# Substitutions in a minibinder against a bacterial YCII-related domain-containing protein

Target sequence: MSVYLYRLIPPRPDFPAGMTPAEGAAMQSHFAYWTGQMNRGSVIVYGPVPDPKGTWGIAVLTVGDEAQARTICAGDPAVTANAGFSFELIAMPHAIVRGDTANAS

Starting binder: MLKLSDLSKQDRSEIIYFLIMYLDGAEYLGERSPEAAKIYLEAREELKENGITDASEIIEVVRKF

A model of the two together, with the target as the first chain:
């Protein structure tokens, strides 16, 4: 398994200020999508980052390879809605993931 | 009496964001604006009472506050 950092970039630095219905719908579909990926075991953590320079989104993926990671990220409804969101995907070849004996499901 | 339009743009935006993302925003909003937290909680309760979950419907409900 390989680890990837997904960064969802909002349409503007002051997002969610002035959020349109289309942007809101994209965000809600985005949330449901990553919840589904979490439930499938493809995601370690996901959620908003309330950065003072502008809120953005993160997901950390554990998948078989970059092609799988890219397919998952390209399927994000936030991106496919064409509402001004974009993303970055960055490999984490030296990722240290918390030991799971205390946190096993 | 207290209306959404009386709040700052940031507070209005964050109310909608927390409701759409299903995040509990009450404490976060309340630290900055007790009025924003009050509107957020009232809107959240109305959404719950009416079974409203879709982003477009949530935005529409919040706009009436």
């Amino acid at each position: 398994m390989s680890v990837y950092l997904y960064r969802l970039i909002p349409p503007r630095p002051d997002f969610p200020a002035g959020m349109t219905p289309a942007e809101g719908a994209a965000m809600q579909s985005h949330f449901a999508y990553w919840t589904g990926q979490m439930n499938r075991g493809s995601v370690i953590v996901y959620g908003p980052v309330p950065d003072p320079k502008g809120t953005w989104g993160i997901a950390v993926l554990t998948v078989g390879d970059e092609a799988q990671a890219r397919t998952i990220c390209a399927g994000d409804p936030a991106v496919t809605a064409n509402a001004g969101f974009s993303f970055e995907l960055i490999a984490m070849p030296h990722a240290i993931v918390r030991g799971d004996t205390a946190n096993a499901s | 009496m207290l209306k959404l339009s009386d709040l700052s743009k940031q507070d209005r935006s964050e109310i909608i964001y927390f409701l759409i993302m299903y995040l509990d925003g009450a404490e976060y909003l309340g630290e900055r604006s007790p009025e924003a937290a009050k509107i957020y909680l009232e809107a959240r309760e109305e959404l719950k009472e009416n079974g409203i979950t879709d982003a477009s419907e949530i935005i529409e409900v919040v706009r009436k506050f």

All structures and outcomes here come from prediction, and none reflects a measured affinity.

## Design 1: Q10R

Binder Q10, in helix 1, becomes arginine. The starting binder cannot be placed reliably on the target, so the glutamine has no assignable partners.

The substitution is computed to be favorable, and this design becomes the current lead. R10 makes no consistent contact with the target, so the contacts leave the gain unexplained.

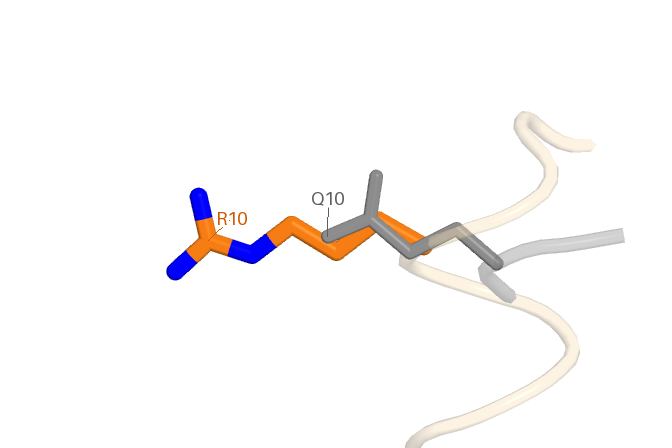
Q10R, with the old side chain in gray and the new one in orange; target residues, blue in these close-ups, are too distant to be drawn here. Throughout, dashed lines are the polar contacts of just the one model drawn; the description keeps to bonds found in a majority of the models.

## Design 2: S13G, M21V, L23I, E31S

In binder helix 1, S13 rests on target P16 and A17, and M21 on target M27 and F31. Binder L23, in the following loop, lies against target F31 and P48, while E31 in helix 2 has no regular partner.

Predicted affinity rises, and all four substitutions enter the current lead. V21 and I23 keep the same partners, G13 only grazes its own, and S31 stays out of contact. Binder R10 gains hydrogen bonds to the backbone of target D51 and P52, and binder E14 settles on target P16. Compact, branched side chains may suit the hydrophobic patch around target F31, but no substitution can be credited individually.

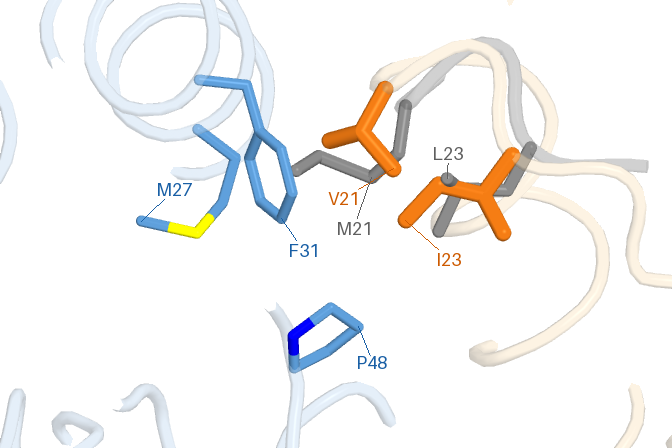
M21V and L23I with target M27, F31 and P48.

## Design 3: G13S, I59L

Binder G13, which skims target P16 and A17, reverts to serine. Binder I59, resting on target P21 from helix 4, becomes leucine.

The modelled interface improves, making this the current lead. S13 restores packing on target P16 and A17, L59 keeps target P21, and binder I20 picks up target M19. Binder R10 loses its hydrogen bonds and E14 its packing, so those contacts appear dispensable. A closer fit at position 13 is a plausible reason, though L59 may also contribute.

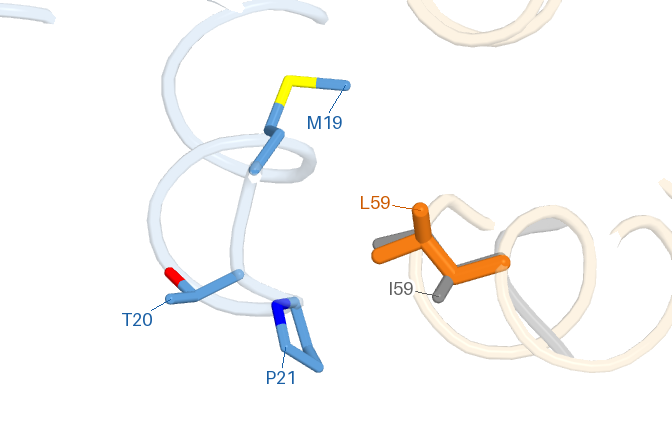
I59L with target M19, T20 and P21.

## Design 4: R10M, S13F, A55S, S56Y

Binder R10 brushes target P50, and S13 sits on target P16 and A17. In helix 4, binder A55 packs against target G24 and A25 and hydrogen-bonds through its backbone to target Q28, while S56 lightly touches target P21.

Predicted affinity falls sharply, and the set is dropped. No reliable binding mode remains. Phenylalanine and tyrosine replace small residues and could crowd the target, but the effects cannot be separated.

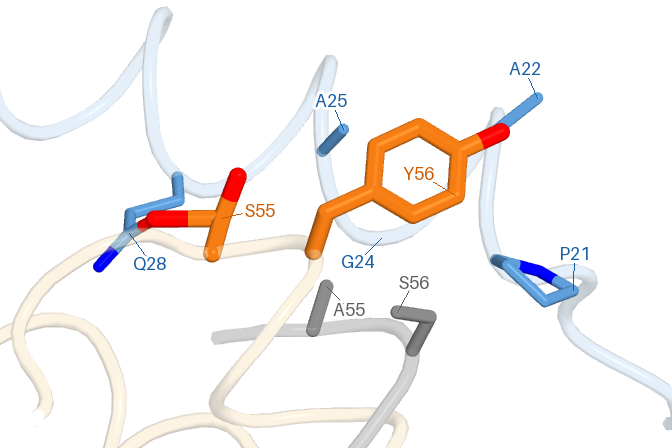
A55S and S56Y with target P21, G24, A25 and Q28.

## Design 5: S13N, L59R

Both substitutions replace packing residues: binder S13 against target P16 and A17, and binder L59 against target P21.

The pair is computed to be strongly unfavorable and is not kept. The binder no longer docks convincingly. Asparagine may be too large for its site, or charged arginine may be a poor partner for the nonpolar proline ring.

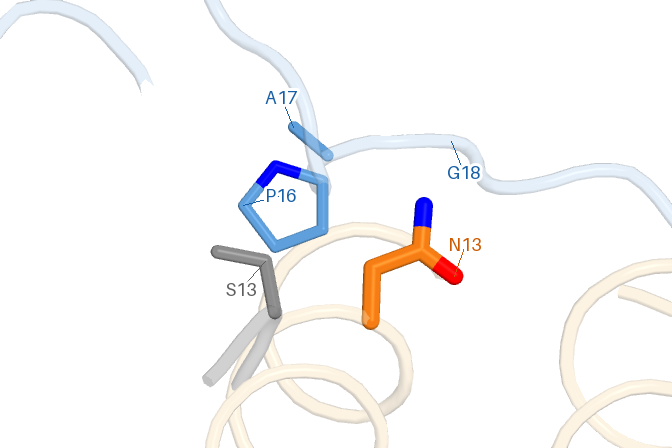
S13N, laid onto the earlier design's pose, with target P16, A17 and G18.

## Design 6: S13M

Binder S13, against target P16 and A17, alone changes to methionine.

The modelled interface deteriorates severely, so serine stays. M13 still reaches both partners, but binder K9 loses its salt bridge to target D14 and its packing on target A17, and binder Y17 loses target M19. The longer side chain probably props helix 1 away from this target loop, which would also fit the setbacks in designs 4 and 5.

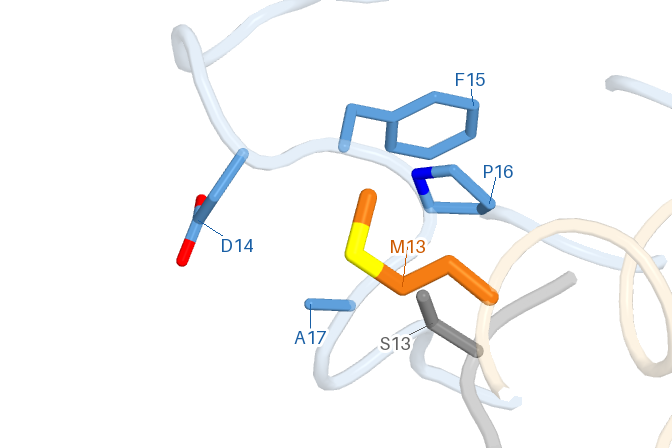
S13M with target D14, F15, P16 and A17.

## Design 7: R10K, S13H, E14Y, I20M

Along binder helix 1, R10 and E14 graze target P50, and S13 meets target P16 and A17. Binder I20 lies against target M19, G24 and Q28, with a backbone hydrogen bond to that glutamine.

Together these are predicted to diminish binding greatly, and the current lead stands. The complex has no dependable pose. Histidine adds bulk at position 13, a likely liability after design 6, though the other substitutions may share the blame.

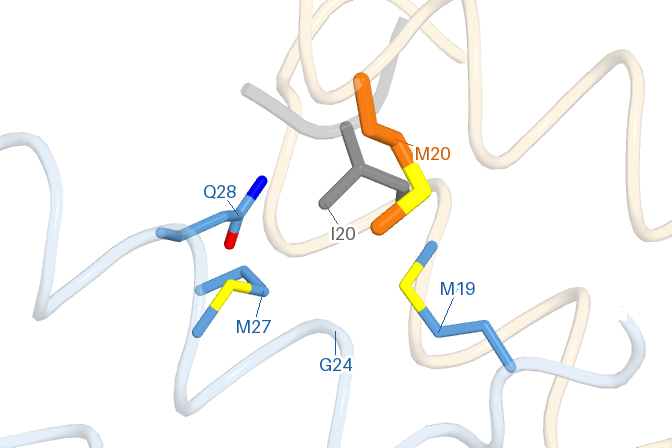
I20M, laid onto the earlier design's pose, with target M19, G24, M27 and Q28.

## Design 8: K9F

Binder K9, in helix 1, packs against target D14 and A17 and forms a salt bridge with the aspartate. Phenylalanine takes its place.

Predicted affinity falls steeply, and lysine is retained. F9 touches target D14 but cannot pair with its charge. Binder I16 and L59 gain packing on target M19, while S13 loses target A17 and Y17 loses target P16 and M19. The salt bridge likely helps hold helix 1 in register, although the ring's bulk could also disturb the fit.

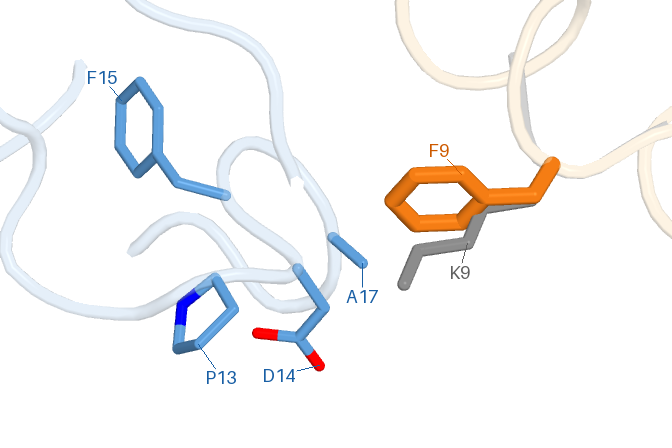
K9F, with the old binder laid onto the new pose, beside target P13, D14, F15 and A17.

## Design 9: R10Q, S13I, I20L, V21T

Binder R10 is in marginal contact with target P50, and S13 rests on target P16 and A17. Binder I20 engages target M19, G24 and Q28, and V21 covers target M27 and F31.

This combination is computed to be highly unfavorable and is set aside. No trustworthy pose emerges. Isoleucine may overfill position 13, and threonine brings a hydroxyl to a hydrophobic patch, but neither is tested alone.

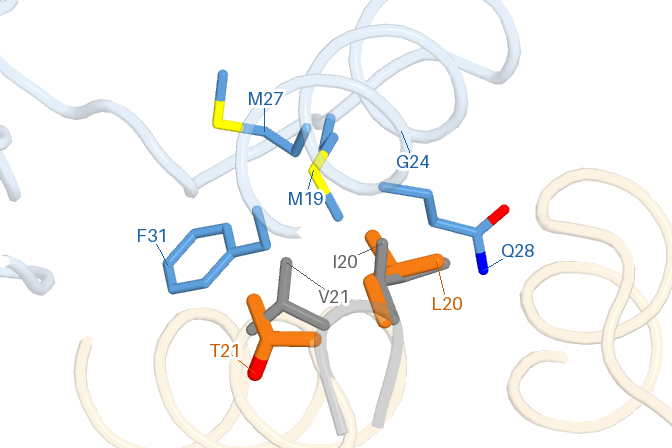
I20L and V21T, laid onto the earlier design's pose, with target M19, G24, M27, Q28 and F31.

## Design 10: K9N, Y17E

Binder K9 supplies the salt bridge to target D14. Binder Y17, further along helix 1, spreads across target F15, P16, M19, M27 and P48.

The modelled interface deteriorates drastically, so neither substitution is carried forward. The binder's placement becomes uncertain. Asparagine removes the positive charge, and glutamate puts a carboxylate where an aromatic ring covered nonpolar surface; either could plausibly account for the loss.

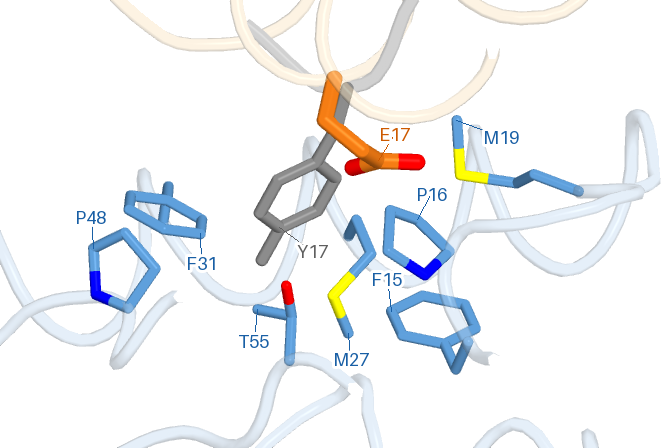
Y17E, laid onto the earlier design's pose, with target F15, P16, M19, M27, F31 and P48.

## Design 11: F18Y

Binder F18, in helix 1, has no lasting contact with the target. Tyrosine adds a hydroxyl to its ring.

The substitution is predicted to boost binding and joins the current lead. Y18 just reaches target P50, and binder R10 gains a hydrogen bond to that proline's backbone. The hydroxyl may suit this partly polar edge of the interface, though such modest contacts explain the gain only tentatively.

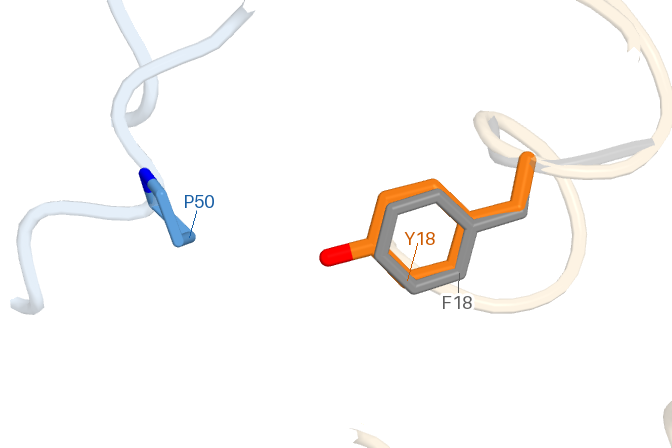
F18Y with target P50.

## Design 12: D6E, S56A

Binder D6, in the loop before helix 1, has no regular target partner, and binder S56 only brushes target P21.

Predicted affinity is essentially unchanged, and the current lead is kept. E6 remains out of contact, while A56 touches the proline just as lightly. Both are conservative changes at the periphery, which probably explains the tolerance.

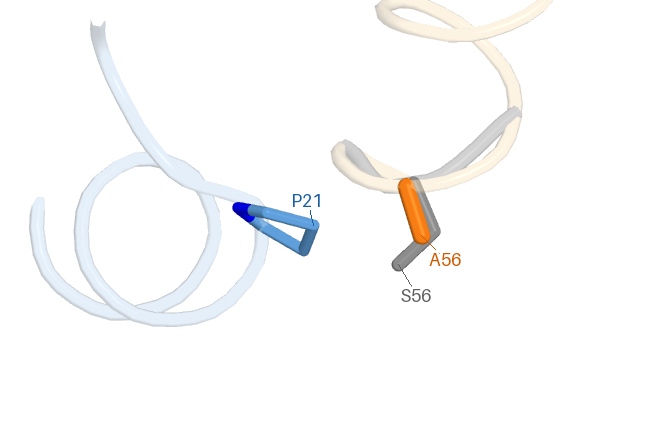
S56A with target P21, in design 12.

## Design 13: S56A

Binder S56, at the edge of target P21, now changes to alanine on its own.

The modelled interface holds about level, and the substitution is not adopted. A56 keeps the faint contact, suggesting that the serine hydroxyl contributes little. Binder R10 loses its hydrogen bond to target P50 at no evident cost, so that bond is unlikely to be the whole explanation for design 11.

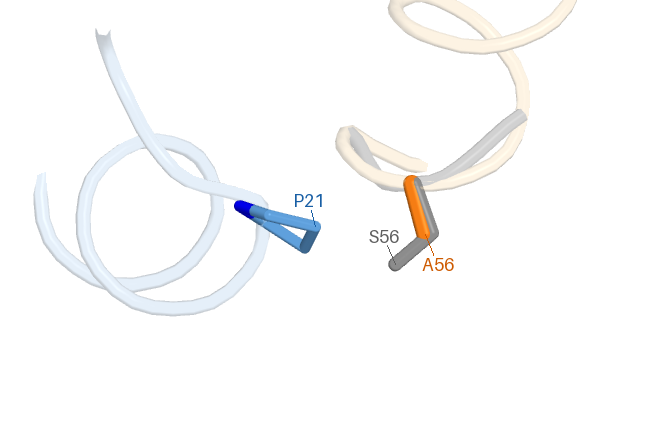
S56A with target P21, in design 13.

## Design 14: L4F, R10K, S13G, R63K

Binder R10 hydrogen-bonds to the backbone of target P50, and S13 packs against target P16 and A17. Binder L4, in the opening loop, and R63, in helix 4, lack steady partners.

Predicted affinity falls, and the design is discarded. K10 merely grazes target A17, G13 barely meets the target loop, and F4 and K63 remain unengaged. Binder E14 gains target P16, but K9 loses packing on target D14 and I20 on target M19. Glycine may underfill position 13, consistent with design 3, although it was part of the gain in design 2 and is not isolated here.

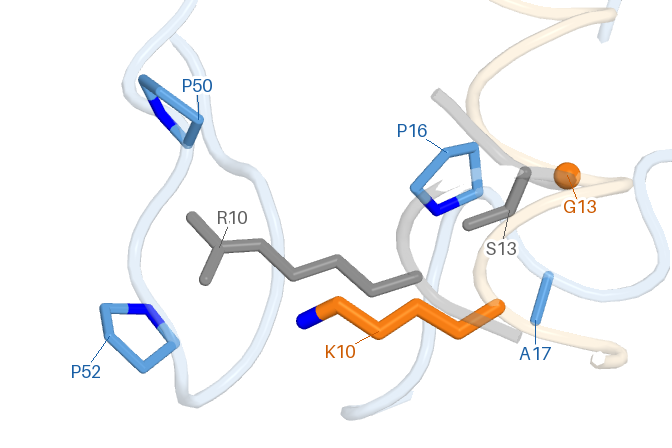
S13G and R10K with target P16, A17, P50 and P52.

## Design 15: E14L

Binder E14, in helix 1, makes only glancing contact with target P16 and P50. It becomes leucine.

This is computed to be very unfavorable, so glutamate remains. The pose shifts, L14 finds no steady partner, and packing is lost between binder K9 and target D14 and between binder Y28 and target P50. The glutamate's slight contacts do not explain so large an effect; its charge may help maintain the binder's shape or orientation.

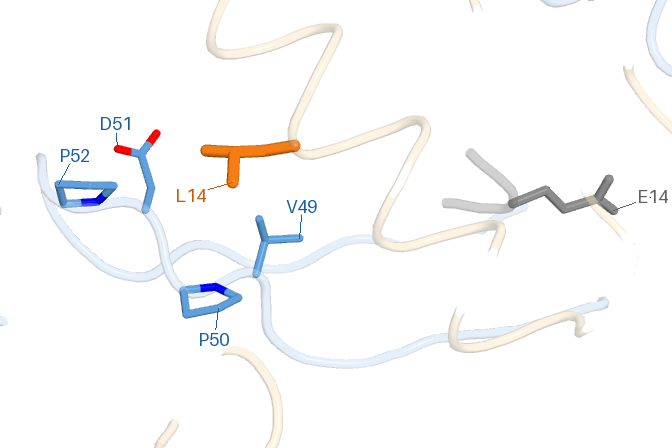
E14L, with the old binder laid onto the new pose, beside target V49, P50, D51 and P52.

## Design 16: A55P

Binder A55 nestles against target G24, A25 and Q28, with a backbone hydrogen bond to the glutamine. Proline replaces it.

Predicted affinity hardly moves, and alanine stays in the current lead. P55, lacking an amide hydrogen, loses the bond but keeps the packing and adds target P21. Binder S56 also closes on that proline, while K9 loses packing on target D14 and A17. Gains and losses may roughly cancel.

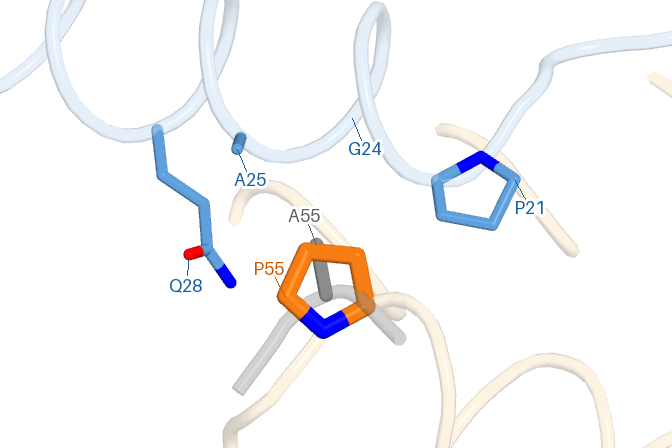
A55P with target P21, G24, A25 and Q28, in design 16.

## Design 17: R10Q, Y22G, L29F, S31G

Binder R10 bonds to the backbone of target P50, and Y22, in the loop after helix 1, skims target Q28. Binder L29 and S31, in helix 2, have no consistent target contacts.

The set is predicted to diminish binding and is not retained. None of the new residues engages the target steadily, and binder K9 loses packing on target D14. Reversing the favorable substitution of design 1 may contribute, as may extra flexibility from the glycines.

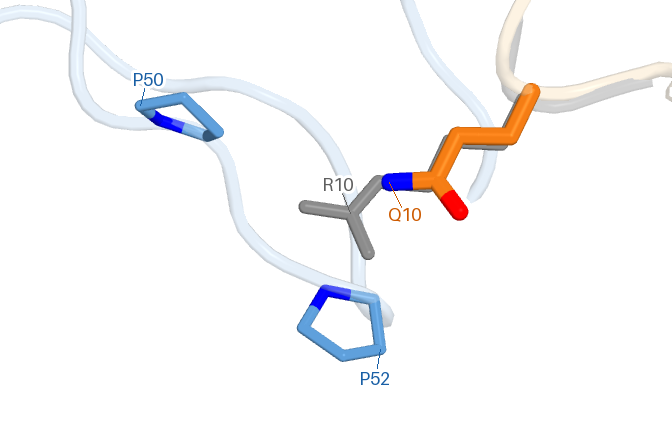
R10Q with target P50 and P52.

## Design 18: K48R, A55P

Binder K48, in helix 3, has no steady partner, while A55 packs against target G24, A25 and Q28 and bonds to the last through its backbone.

The pair is computed to be about neutral, leaving the current lead in place. R48 stays clear of the target. P55 again trades the hydrogen bond for contact with target P21, which binder S56 also packs against, supporting the idea that this site accepts either compact residue.

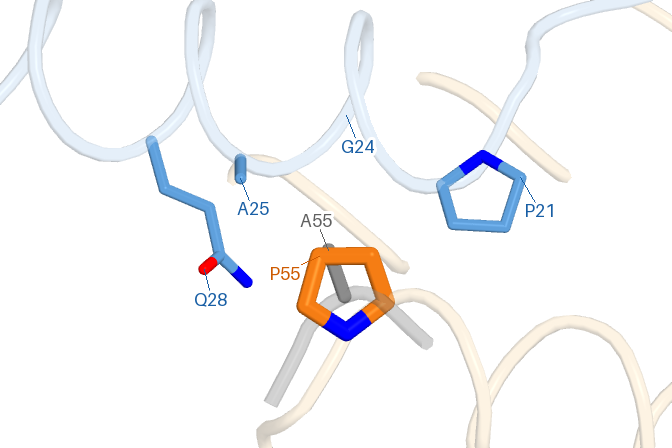
A55P with target P21, G24, A25 and Q28, in design 18.

## The best design and what the target favors

Design 11 is the best overall, carrying Q10R, F18Y, M21V, L23I, E31S and I59L. Its modelled interface is confident, and its predicted binding is far better than that of the starting binder.

Final binder: MLKLSDLSKRDRSEIIYYLIVYIDGAEYLGSRSPEAAKIYLEAREELKENGITDASEILEVVRKF

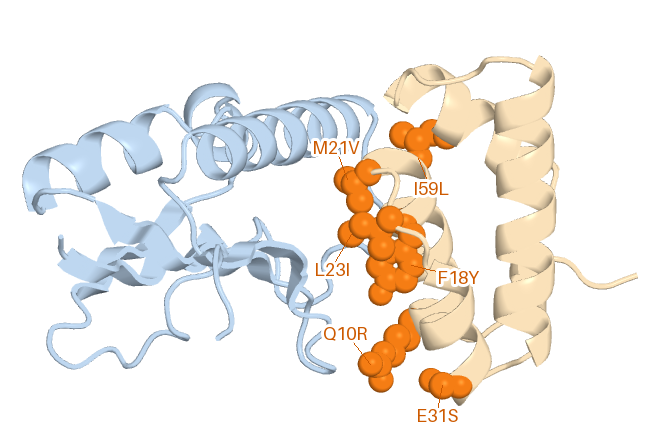
The whole final complex, with the target in pale blue, the binder in pale orange and side chains that differ from the start as orange spheres.

The predictions favor a close fit between binder helix 1 and the target loop from D14 to M19. That means a positive side chain at binder position 9 for target D14, and a small one, preferably serine, at 13 against target P16 and A17.

The core of the modelled interface is hydrophobic. Binder Y17 covers target F15, P16, M19 and M27, I20 meets target M19, G24 and Q28, and V21 and I23 flank target F31. These preferences are less certain, because those positions change only in combinations.

Around this core, target Q28 hydrogen-bonds to the backbone of binder I20, T53 and A55, and binder L59 and Y28 rest on target P21 and P50, respectively. Single substitutions favor arginine over glutamine at binder position 10, glutamate over leucine at 14 and tyrosine over phenylalanine at 18. Position 55 accepts alanine or proline, and 56 serine or alanine.

The predictions argue most clearly against bulk at binder position 13 and against replacing charged K9 or E14 with hydrophobic residues. More tentatively, they discourage polar or charged replacements at the packing positions 17, 21 and 59.